# Mutating a nanobody against an alphaproteobacterial tRNA-binding protein

The target, a tRNA-binding protein from Alphaproteobacteria (possibly a single domain of it): MPDFFDIELRVGEIVKAETFAEAKKPAYKLWINFGAALGIKTSSAQITSLYTTQMLIGKLVIAVTNLEPKQVGPFISEVLLLGVDGKNDGDIILIAPDDKADIGNRVH

The starting nanobody, numbered sequentially like the target rather than by an antibody scheme: EVQLVESGGGLVQTGDSLRLSCAASGSTFPIDMMAWFRQAPGKQRELVARVRLSGSTYYADFAKVRFTISRDTAKQTVYLQMSSLRPEDTAVYYCAVRVSDTIYWGQGTQVTVSS

All structures and effects described here came from computational prediction, and none was measured in an experiment.

## 1. R50K+R52E

In the binder's CDR2, Arg50 formed a salt bridge with target Glu13. Arg52 paired with target Glu13 and Asp99, hydrogen-bonded to the Gly58 backbone and lay against Leu60.

Predicted affinity was far lower than for the starting design, and the variant could not be placed reliably on the target. Lysine kept the charge at position 50, but glutamate at 52 probably turned attraction to the target's acidic residues into repulsion.

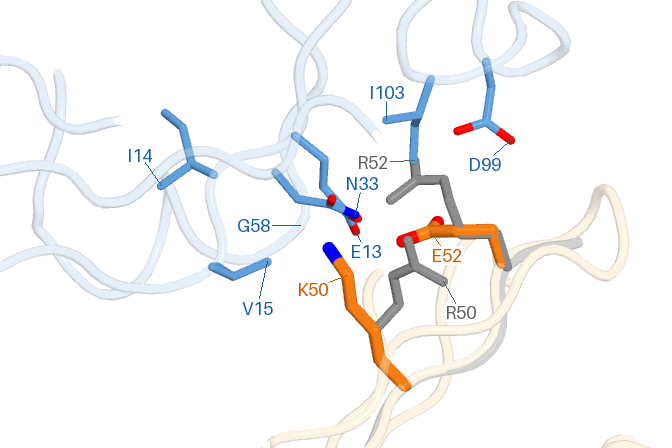
R50K+R52E overlaid on the earlier pose near target Glu13, Gly58 and Asp99, with old side chains gray, new ones orange and target residues blue. Throughout, dashed lines are the polar contacts of just the one model drawn; the discussion ignores those that don't recur across predictions.

## 2. M33K+R52F+L53K

Binder Met33, in CDR1, rested against target Gly58. Arg52 linked target Glu13, Asp99 and Gly58, while binder Leu53 only grazed Asp99.

The modelled interface deteriorated severely, leaving no dependable structure of the complex. Phenylalanine can supply neither the charge nor the side-chain hydrogen bonds of arginine, and the added lysines evidently did not make up the difference.

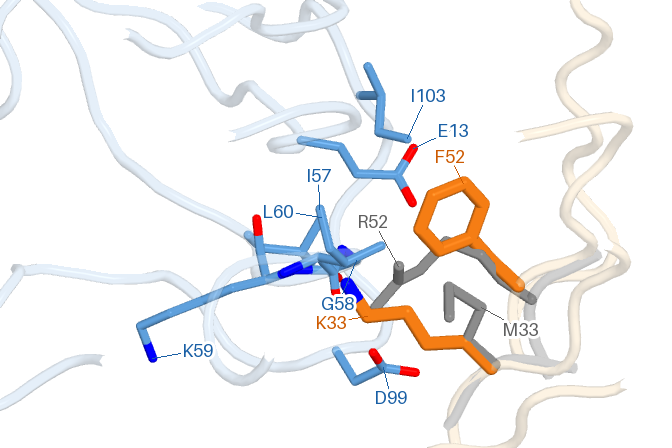
R52F and M33K overlaid on the earlier pose beside target Glu13, Gly58 and Asp99.

## 3. L53Y+D101S

Binder Leu53 made slight contact with target Asp99, and Asp101 in the binder's CDR3 formed a salt bridge with target Lys59.

The predicted effect was strongly negative, and the binder's position became uncertain. Serine could not keep the ion pair, and tyrosine may have been too bulky at position 53. Either could have been responsible.

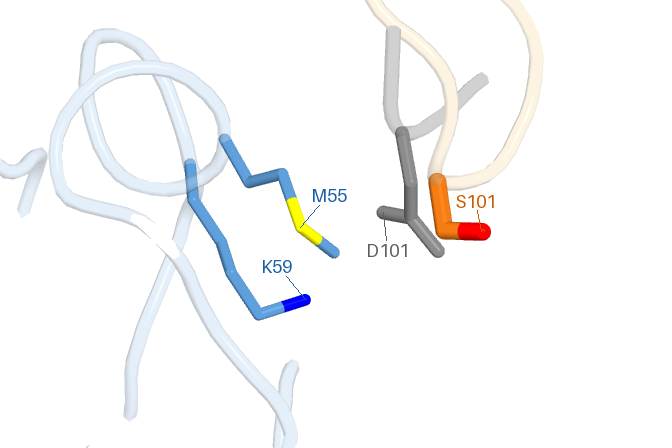
D101S beside target Met55 and Lys59.

## 4. M33V+S56K

Binder Met33 lay against target Gly58, and Ser56 in CDR2 brushed target Ile103.

The modelled interaction became much weaker, with no trustworthy binding geometry. Glycine has no side chain, so a partner must reach the backbone to touch it, and the short, branched valine may have fallen short. Lysine at position 56 could also have contributed.

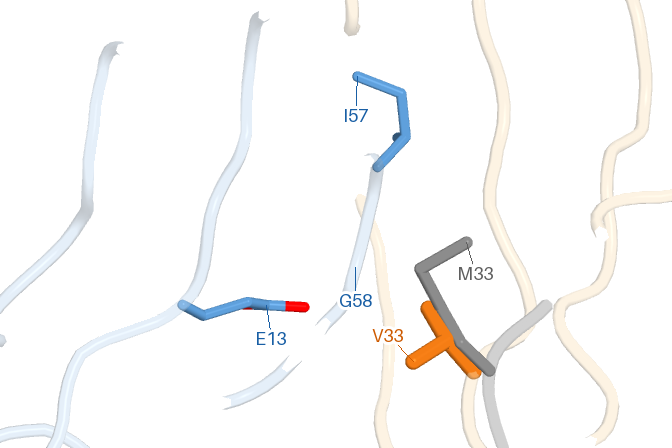
M33V near target Glu13, Ile57 and Gly58.

## 5. S56D+Y58W+I103L

Binder Tyr58, in CDR2, covered Val15, Asn33 and Ile40 on the target's strands. The other two positions were peripheral: binder Ser56 grazed target Ile103, and the binder's own Ile103, in CDR3, grazed target Gln54 and Ile57.

Predicted affinity was higher, and this variant became the best design so far. Trp58 covered the same patch, while Asp56 and Leu103 remained marginal. Binder Leu47, in the framework, gained contact with target Val15, although the salt bridge from binder Asp101 to target Lys59 disappeared. The larger indole ring plausibly buried more of the mostly hydrophobic patch, but its contribution was not isolated.

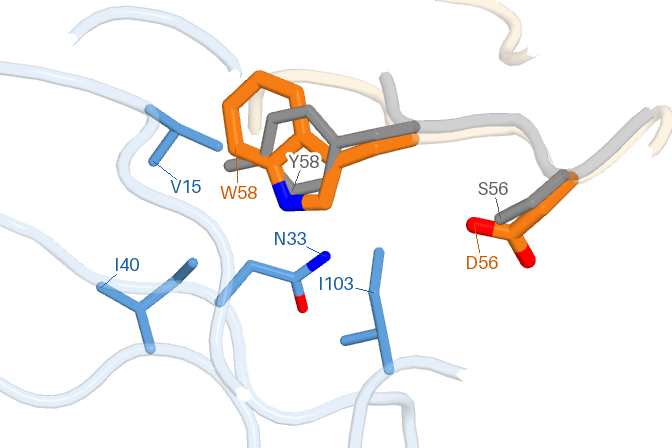
Y58W and S56D with target Val15, Asn33, Ile40 and Ile103.

## 6. R50F+R52K

Binder Arg50 and Arg52 both paired with target Glu13, and Arg52 also engaged target Asp99, Leu60 and the Gly58 backbone.

Relative to variant 5, the modelled interface deteriorated sharply, and no convincing complex emerged. Phenylalanine removed a positive charge beside Glu13. Lysine retained the other, but its amine probably could not span several partners as arginine's broad, flat guanidinium group can.

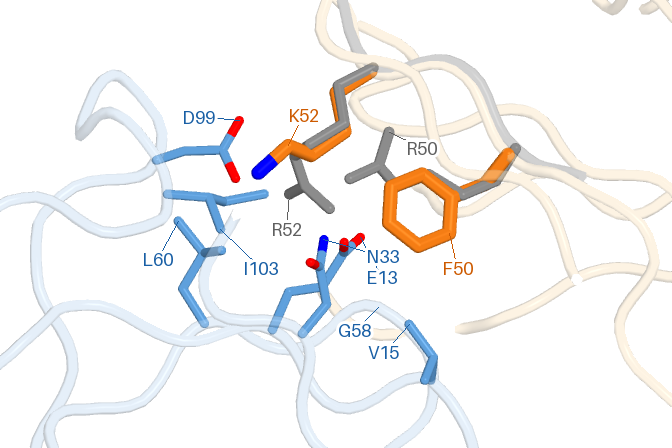
R50F+R52K overlaid on the earlier pose around target Glu13, Gly58, Leu60 and Asp99.

## 7. M33K+R98K

Binder Met33 touched target Gly58. Arg98, in the binder's CDR3, hydrogen-bonded to the backbone of target Met55 and Ile57 and lay along Gly58 and Lys59, close to the latter's positive charge.

Predicted affinity fell far below that of variant 5, and the binding mode was unresolved. Charge alone may be insufficient at position 98, since backbone carbonyls need well-placed hydrogen-bond donors. Lys33 also put a charge where a nonpolar side chain had been.

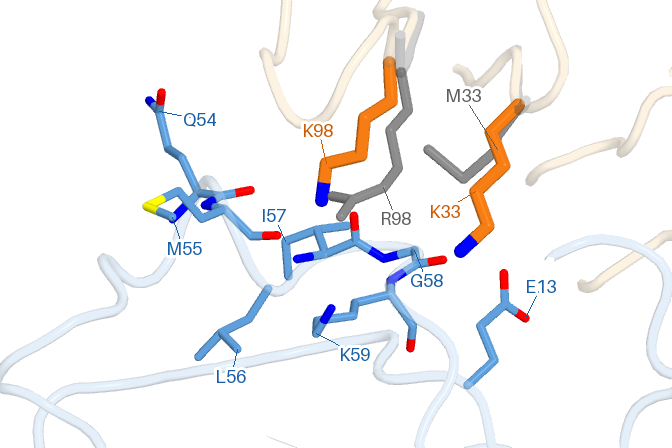
M33K+R98K overlaid on the earlier pose along target Met55, Ile57, Gly58 and Lys59.

## 8. R98S+D101K

Binder Arg98 held the backbone of target Met55 and Ile57. In variant 5, binder Asp101 only lightly touched target Met55 and Lys59.

These mutations had a large negative predicted effect, and the model gave no reliable placement. Serine was probably too short to reach the target backbone, while lysine at 101 may have been repelled by target Lys59.

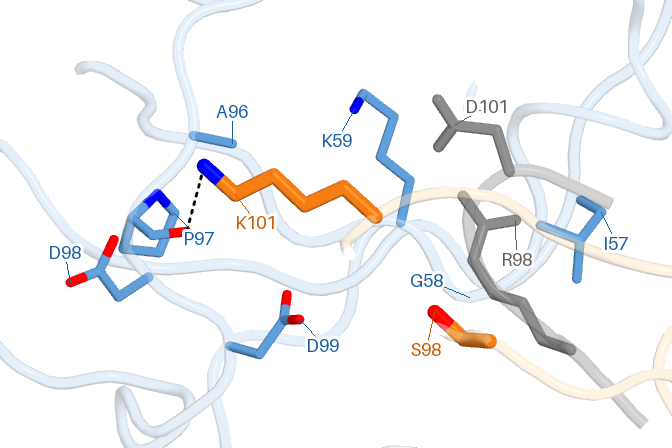
R98S+D101K with target Ile57, Gly58, Lys59 and Asp99.

## 9. D32L+D56Y+R98Q

Binder Asp32, in CDR1, sat against target Asp99 despite their like charges. Binder Asp56 skimmed target Ile103, and Arg98 bonded to the backbone of target Met55 and Ile57.

The modelled interaction was far weaker, and the complex was poorly defined. Any relief from separating the two negative charges was apparently outweighed. Glutamine can donate hydrogen bonds, but it is shorter than arginine and uncharged, which may have mattered at position 98.

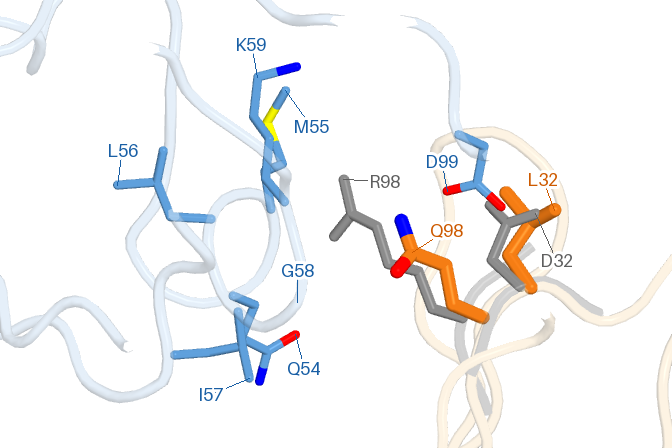
R98Q and D32L overlaid on the earlier pose near target Met55, Ile57 and Asp99.

## 10. L53S+V99I

Neither binder Leu53, in CDR2, nor binder Val99, in CDR3, had a consistent target contact in variant 5.

The modelled interface improved, making this the best design so far. Ser53 hydrogen-bonded to target Asp99, and binder Asp101 recovered its salt bridge with target Lys59. A small hydroxyl side chain plausibly suited the nearby carboxylate better than leucine did. Binder Ile99 still made no regular contact, although it might have influenced the shape of its loop.

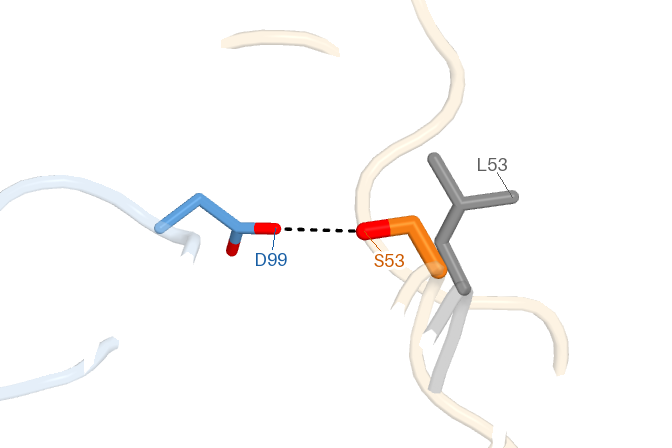
L53S next to target Asp99.

## 11. R52D+S53T+R98H

Binder Arg52 formed salt bridges with target Glu13 and Asp99, Ser53 hydrogen-bonded to that same aspartate, and Arg98 engaged the backbone of target Met55 and Ile57.

Compared with variant 10, predicted affinity was much lower, and no credible arrangement was found. Aspartate at 52 would face acidic residues, and histidine at 98 lacks arginine's reach. These changes probably masked any effect of the conservative switch to threonine.

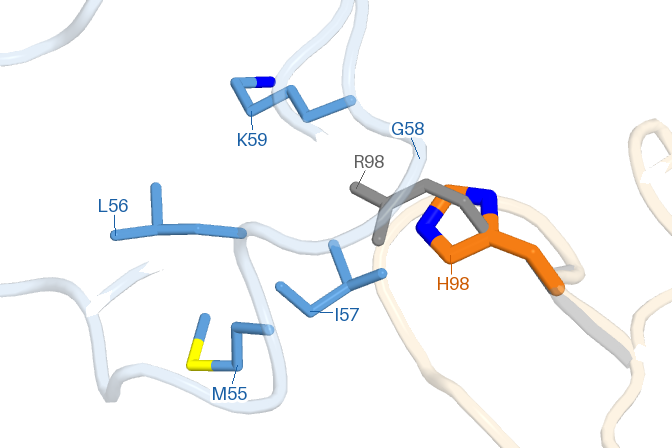
R98H overlaid on the earlier pose beside target Met55, Ile57, Gly58 and Lys59.

## 12. P30G+S54T

Binder Pro30, in CDR1, and Ser54, in CDR2, made no persistent contact with the target.

The modelled interaction grew stronger, and this variant replaced variant 10 as the best design so far. Thr54 now rested against Lys100 in a target loop, perhaps through its added methyl group. Gly30 remained out of contact but may have let CDR1 relax. Binder Arg52 and Ser53 no longer showed their bonds to target Asp99, so the contacts explained the gain only in part.

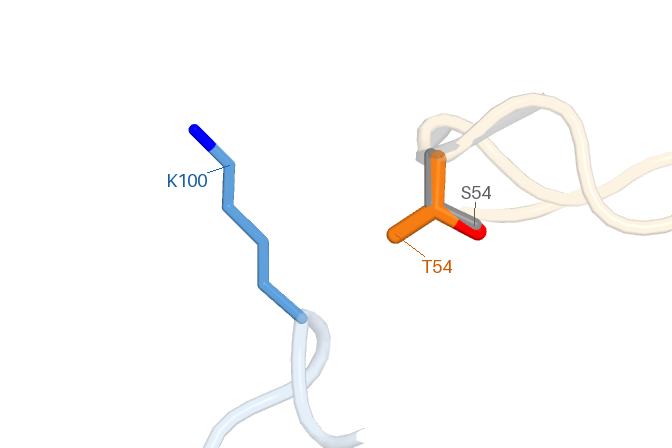
S54T next to target Lys100.

## 13. D32E+R98I

Binder Asp32 lay against the like-charged target Asp99. Binder Arg98 hydrogen-bonded to the backbone of target Met55 and Ile57 and touched Gly58 and Lys59.

The predicted effect relative to variant 12 was negative, though less severe than in the earlier losses. Glu32 stayed against target Asp99, while Ile98 retained only the contact with target Gly58. Binder Arg52 and Ser53 regained their bonds to Asp99. The missing backbone hydrogen bonds, which isoleucine's side chain cannot form, were the likeliest cost.

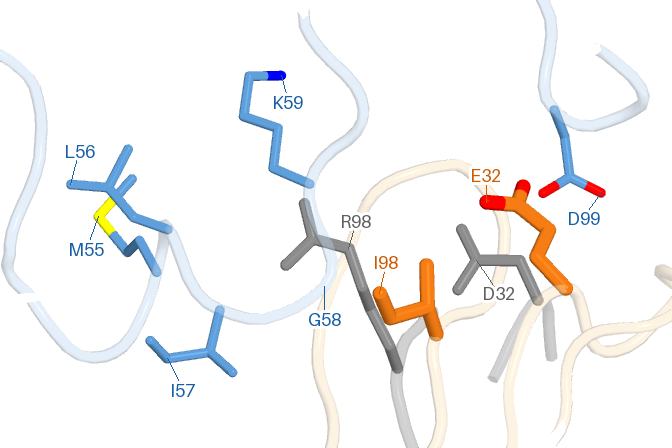
D32E+R98I with target Met55, Ile57, Gly58, Lys59 and Asp99.

## 14. D32T+R50K

Binder Asp32 touched target Asp99, and binder Arg50 lay against target Glu13, forming a salt bridge with it.

The modelled interface deteriorated greatly. Thr32 kept its contact without the charge conflict, and Lys50 kept the salt bridge and added a hydrogen bond to the backbone of target Ile14. Binder Arg52, however, left target Gly58 and Leu60 for Ile103 and the backbone of Asp99 and Ala101. That shift may explain the loss, which the contacts of the mutated residues alone did not.

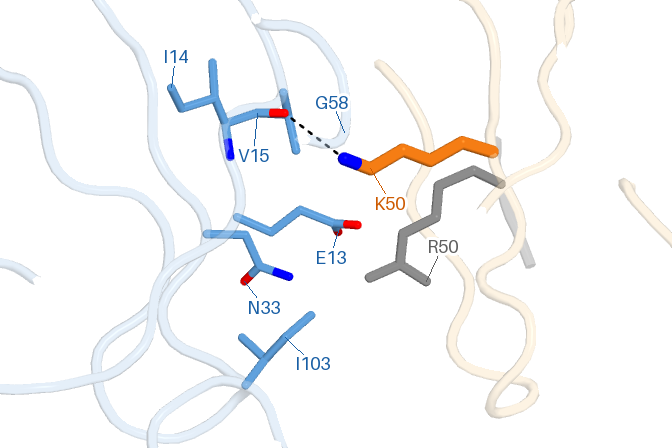
R50K among target Glu13, Ile14, Val15 and Gly58.

## 15. R52G+T54I

In variant 12, binder Arg52 paired with target Glu13, bonded to the Gly58 backbone and touched Leu60. Binder Thr54 lay against target Lys100.

Predicted affinity dropped steeply, and the binder had no well-defined position. Glycine removed the whole side chain at 52 and may also have loosened CDR2. The effect of isoleucine at 54 could not be separated from this.

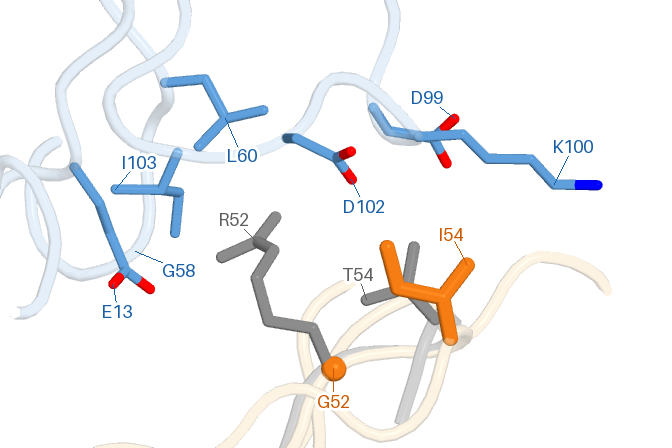
R52G+T54I overlaid on the earlier pose near target Glu13, Gly58, Leu60 and Lys100.

## 16. M33N+R52N

Binder Met33 and Arg52 both met target Gly58, with Arg52 also reaching target Glu13 and Leu60.

A much weaker modelled interaction resulted, without a reliable structure. Asparagine is short, polar and neutral, so it probably replaced neither methionine's nonpolar contact nor arginine's long reach to a carboxylate.

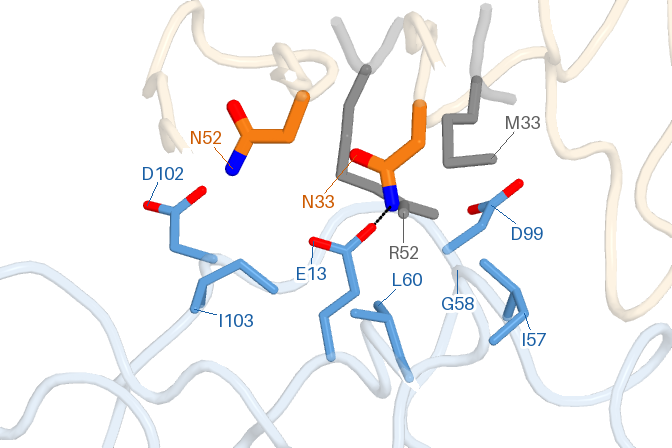
M33N+R52N around target Glu13, Gly58 and Leu60.

## 17. W58I+L103Y

Binder Trp58 spread over target Val15, Asn33 and Ile40, whereas binder Leu103 made only glancing contact with target Gln54 and Ile57.

The predicted effect was heavily negative, and the geometry of the complex was uncertain. Isoleucine is hydrophobic but lacks the broad face shared by tyrosine and tryptophan, suggesting that shape mattered at 58. The larger tyrosine at 103 may also have interfered.

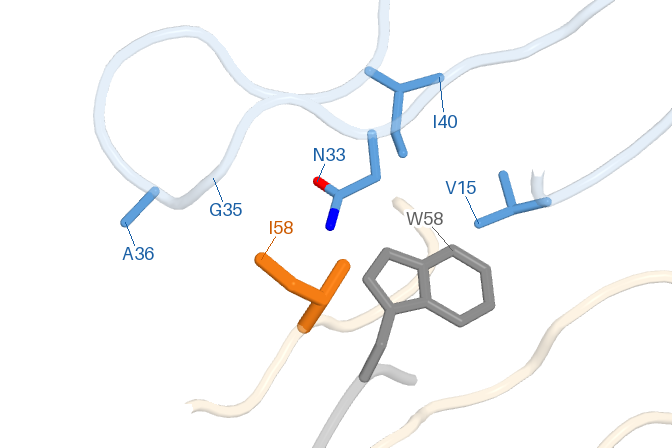
W58I with target Val15, Asn33 and Ile40.

## 18. M33F+W58R

Binder Met33 touched target Gly58, and binder Trp58 covered target Val15, Asn33 and Ile40.

Predicted affinity was again far lower than for variant 12, with no dependable binding mode. Arginine is large, but its charge would suit a valine and isoleucine surface poorly. Phenylalanine kept position 33 nonpolar, yet its rigid ring may not have fitted where flexible methionine did.

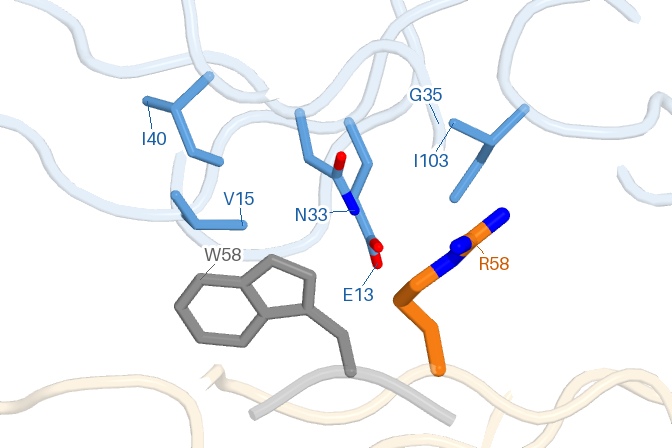
W58R beside target Glu13, Val15, Asn33 and Ile40.

## 19. D32G+R52G

Binder Asp32 sat against target Asp99, while binder Arg52 connected target Glu13, Gly58 and Leu60.

The modelled interaction weakened drastically, and the binder could not be positioned with confidence. As in variant 15, losing the Arg52 side chain was the likeliest cause, and removing the like charge at 32 did not compensate.

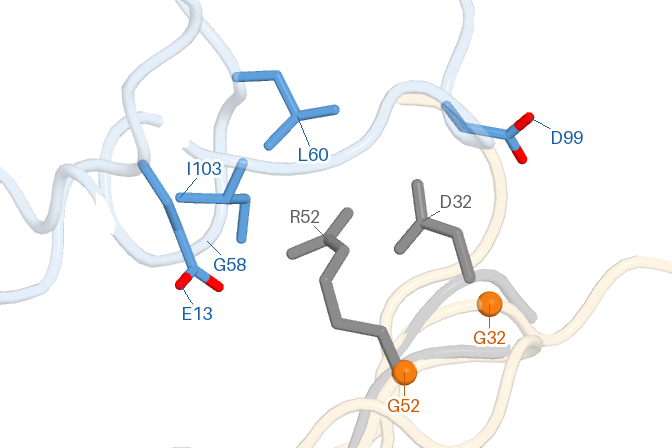
D32G+R52G overlaid on the earlier pose near target Glu13, Gly58, Leu60 and Asp99.

## What the predictions favored

Variant 12 was the best design overall, with a confidently modelled interface and far higher predicted affinity than the start. It carried P30G+L53S+S54T+S56D+Y58W+V99I+I103L.

Its sequence was: EVQLVESGGGLVQTGDSLRLSCAASGSTFGIDMMAWFRQAPGKQRELVARVRSTGDTWYADFAKVRFTISRDTAKQTVYLQMSSLRPEDTAVYYCAVRISDTLYWGQGTQVTVSS

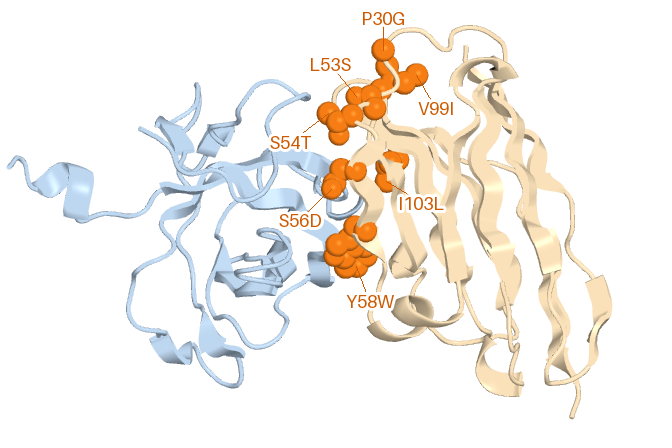
The whole final complex, with the target pale blue, the binder pale orange and side chains that differ from the start shown as orange spheres.

Every variant combined mutations, so preferences at single positions remained inferences. The predictions most consistently favored arginine at binder positions 50, 52 and 98. Arg50 and Arg52 paired with target Glu13, while Arg52 and Arg98 hydrogen-bonded to the target backbone at Gly58 and at Met55 and Ile57, respectively. Every variant that replaced one of them, even with lysine, had lower predicted affinity.

Around these arginines, the models favored a broad aromatic ring at binder position 58 over target Val15, Asn33 and Ile40, with tryptophan in the best design, and a flexible methionine at 33 against target Gly58. Binder framework residues Phe37, Leu47 and Trp105 added contacts with target Ile57, Val15 and Gln54, respectively, but were never varied.

At the edges, small hydroxyl side chains at binder positions 53 and 54 accompanied predicted gains near target Asp99 and Lys100. Aspartate at binder position 101 suited target Lys59, although that salt bridge came and went. No variant that replaced binder Asp32 did better, despite its like-charged neighbor. Above all, the predictions argued against placing acidic residues opposite target Glu13, shortening the side chains that reached the target backbone, or giving up the aromatic cover over target Val15 and Ile40.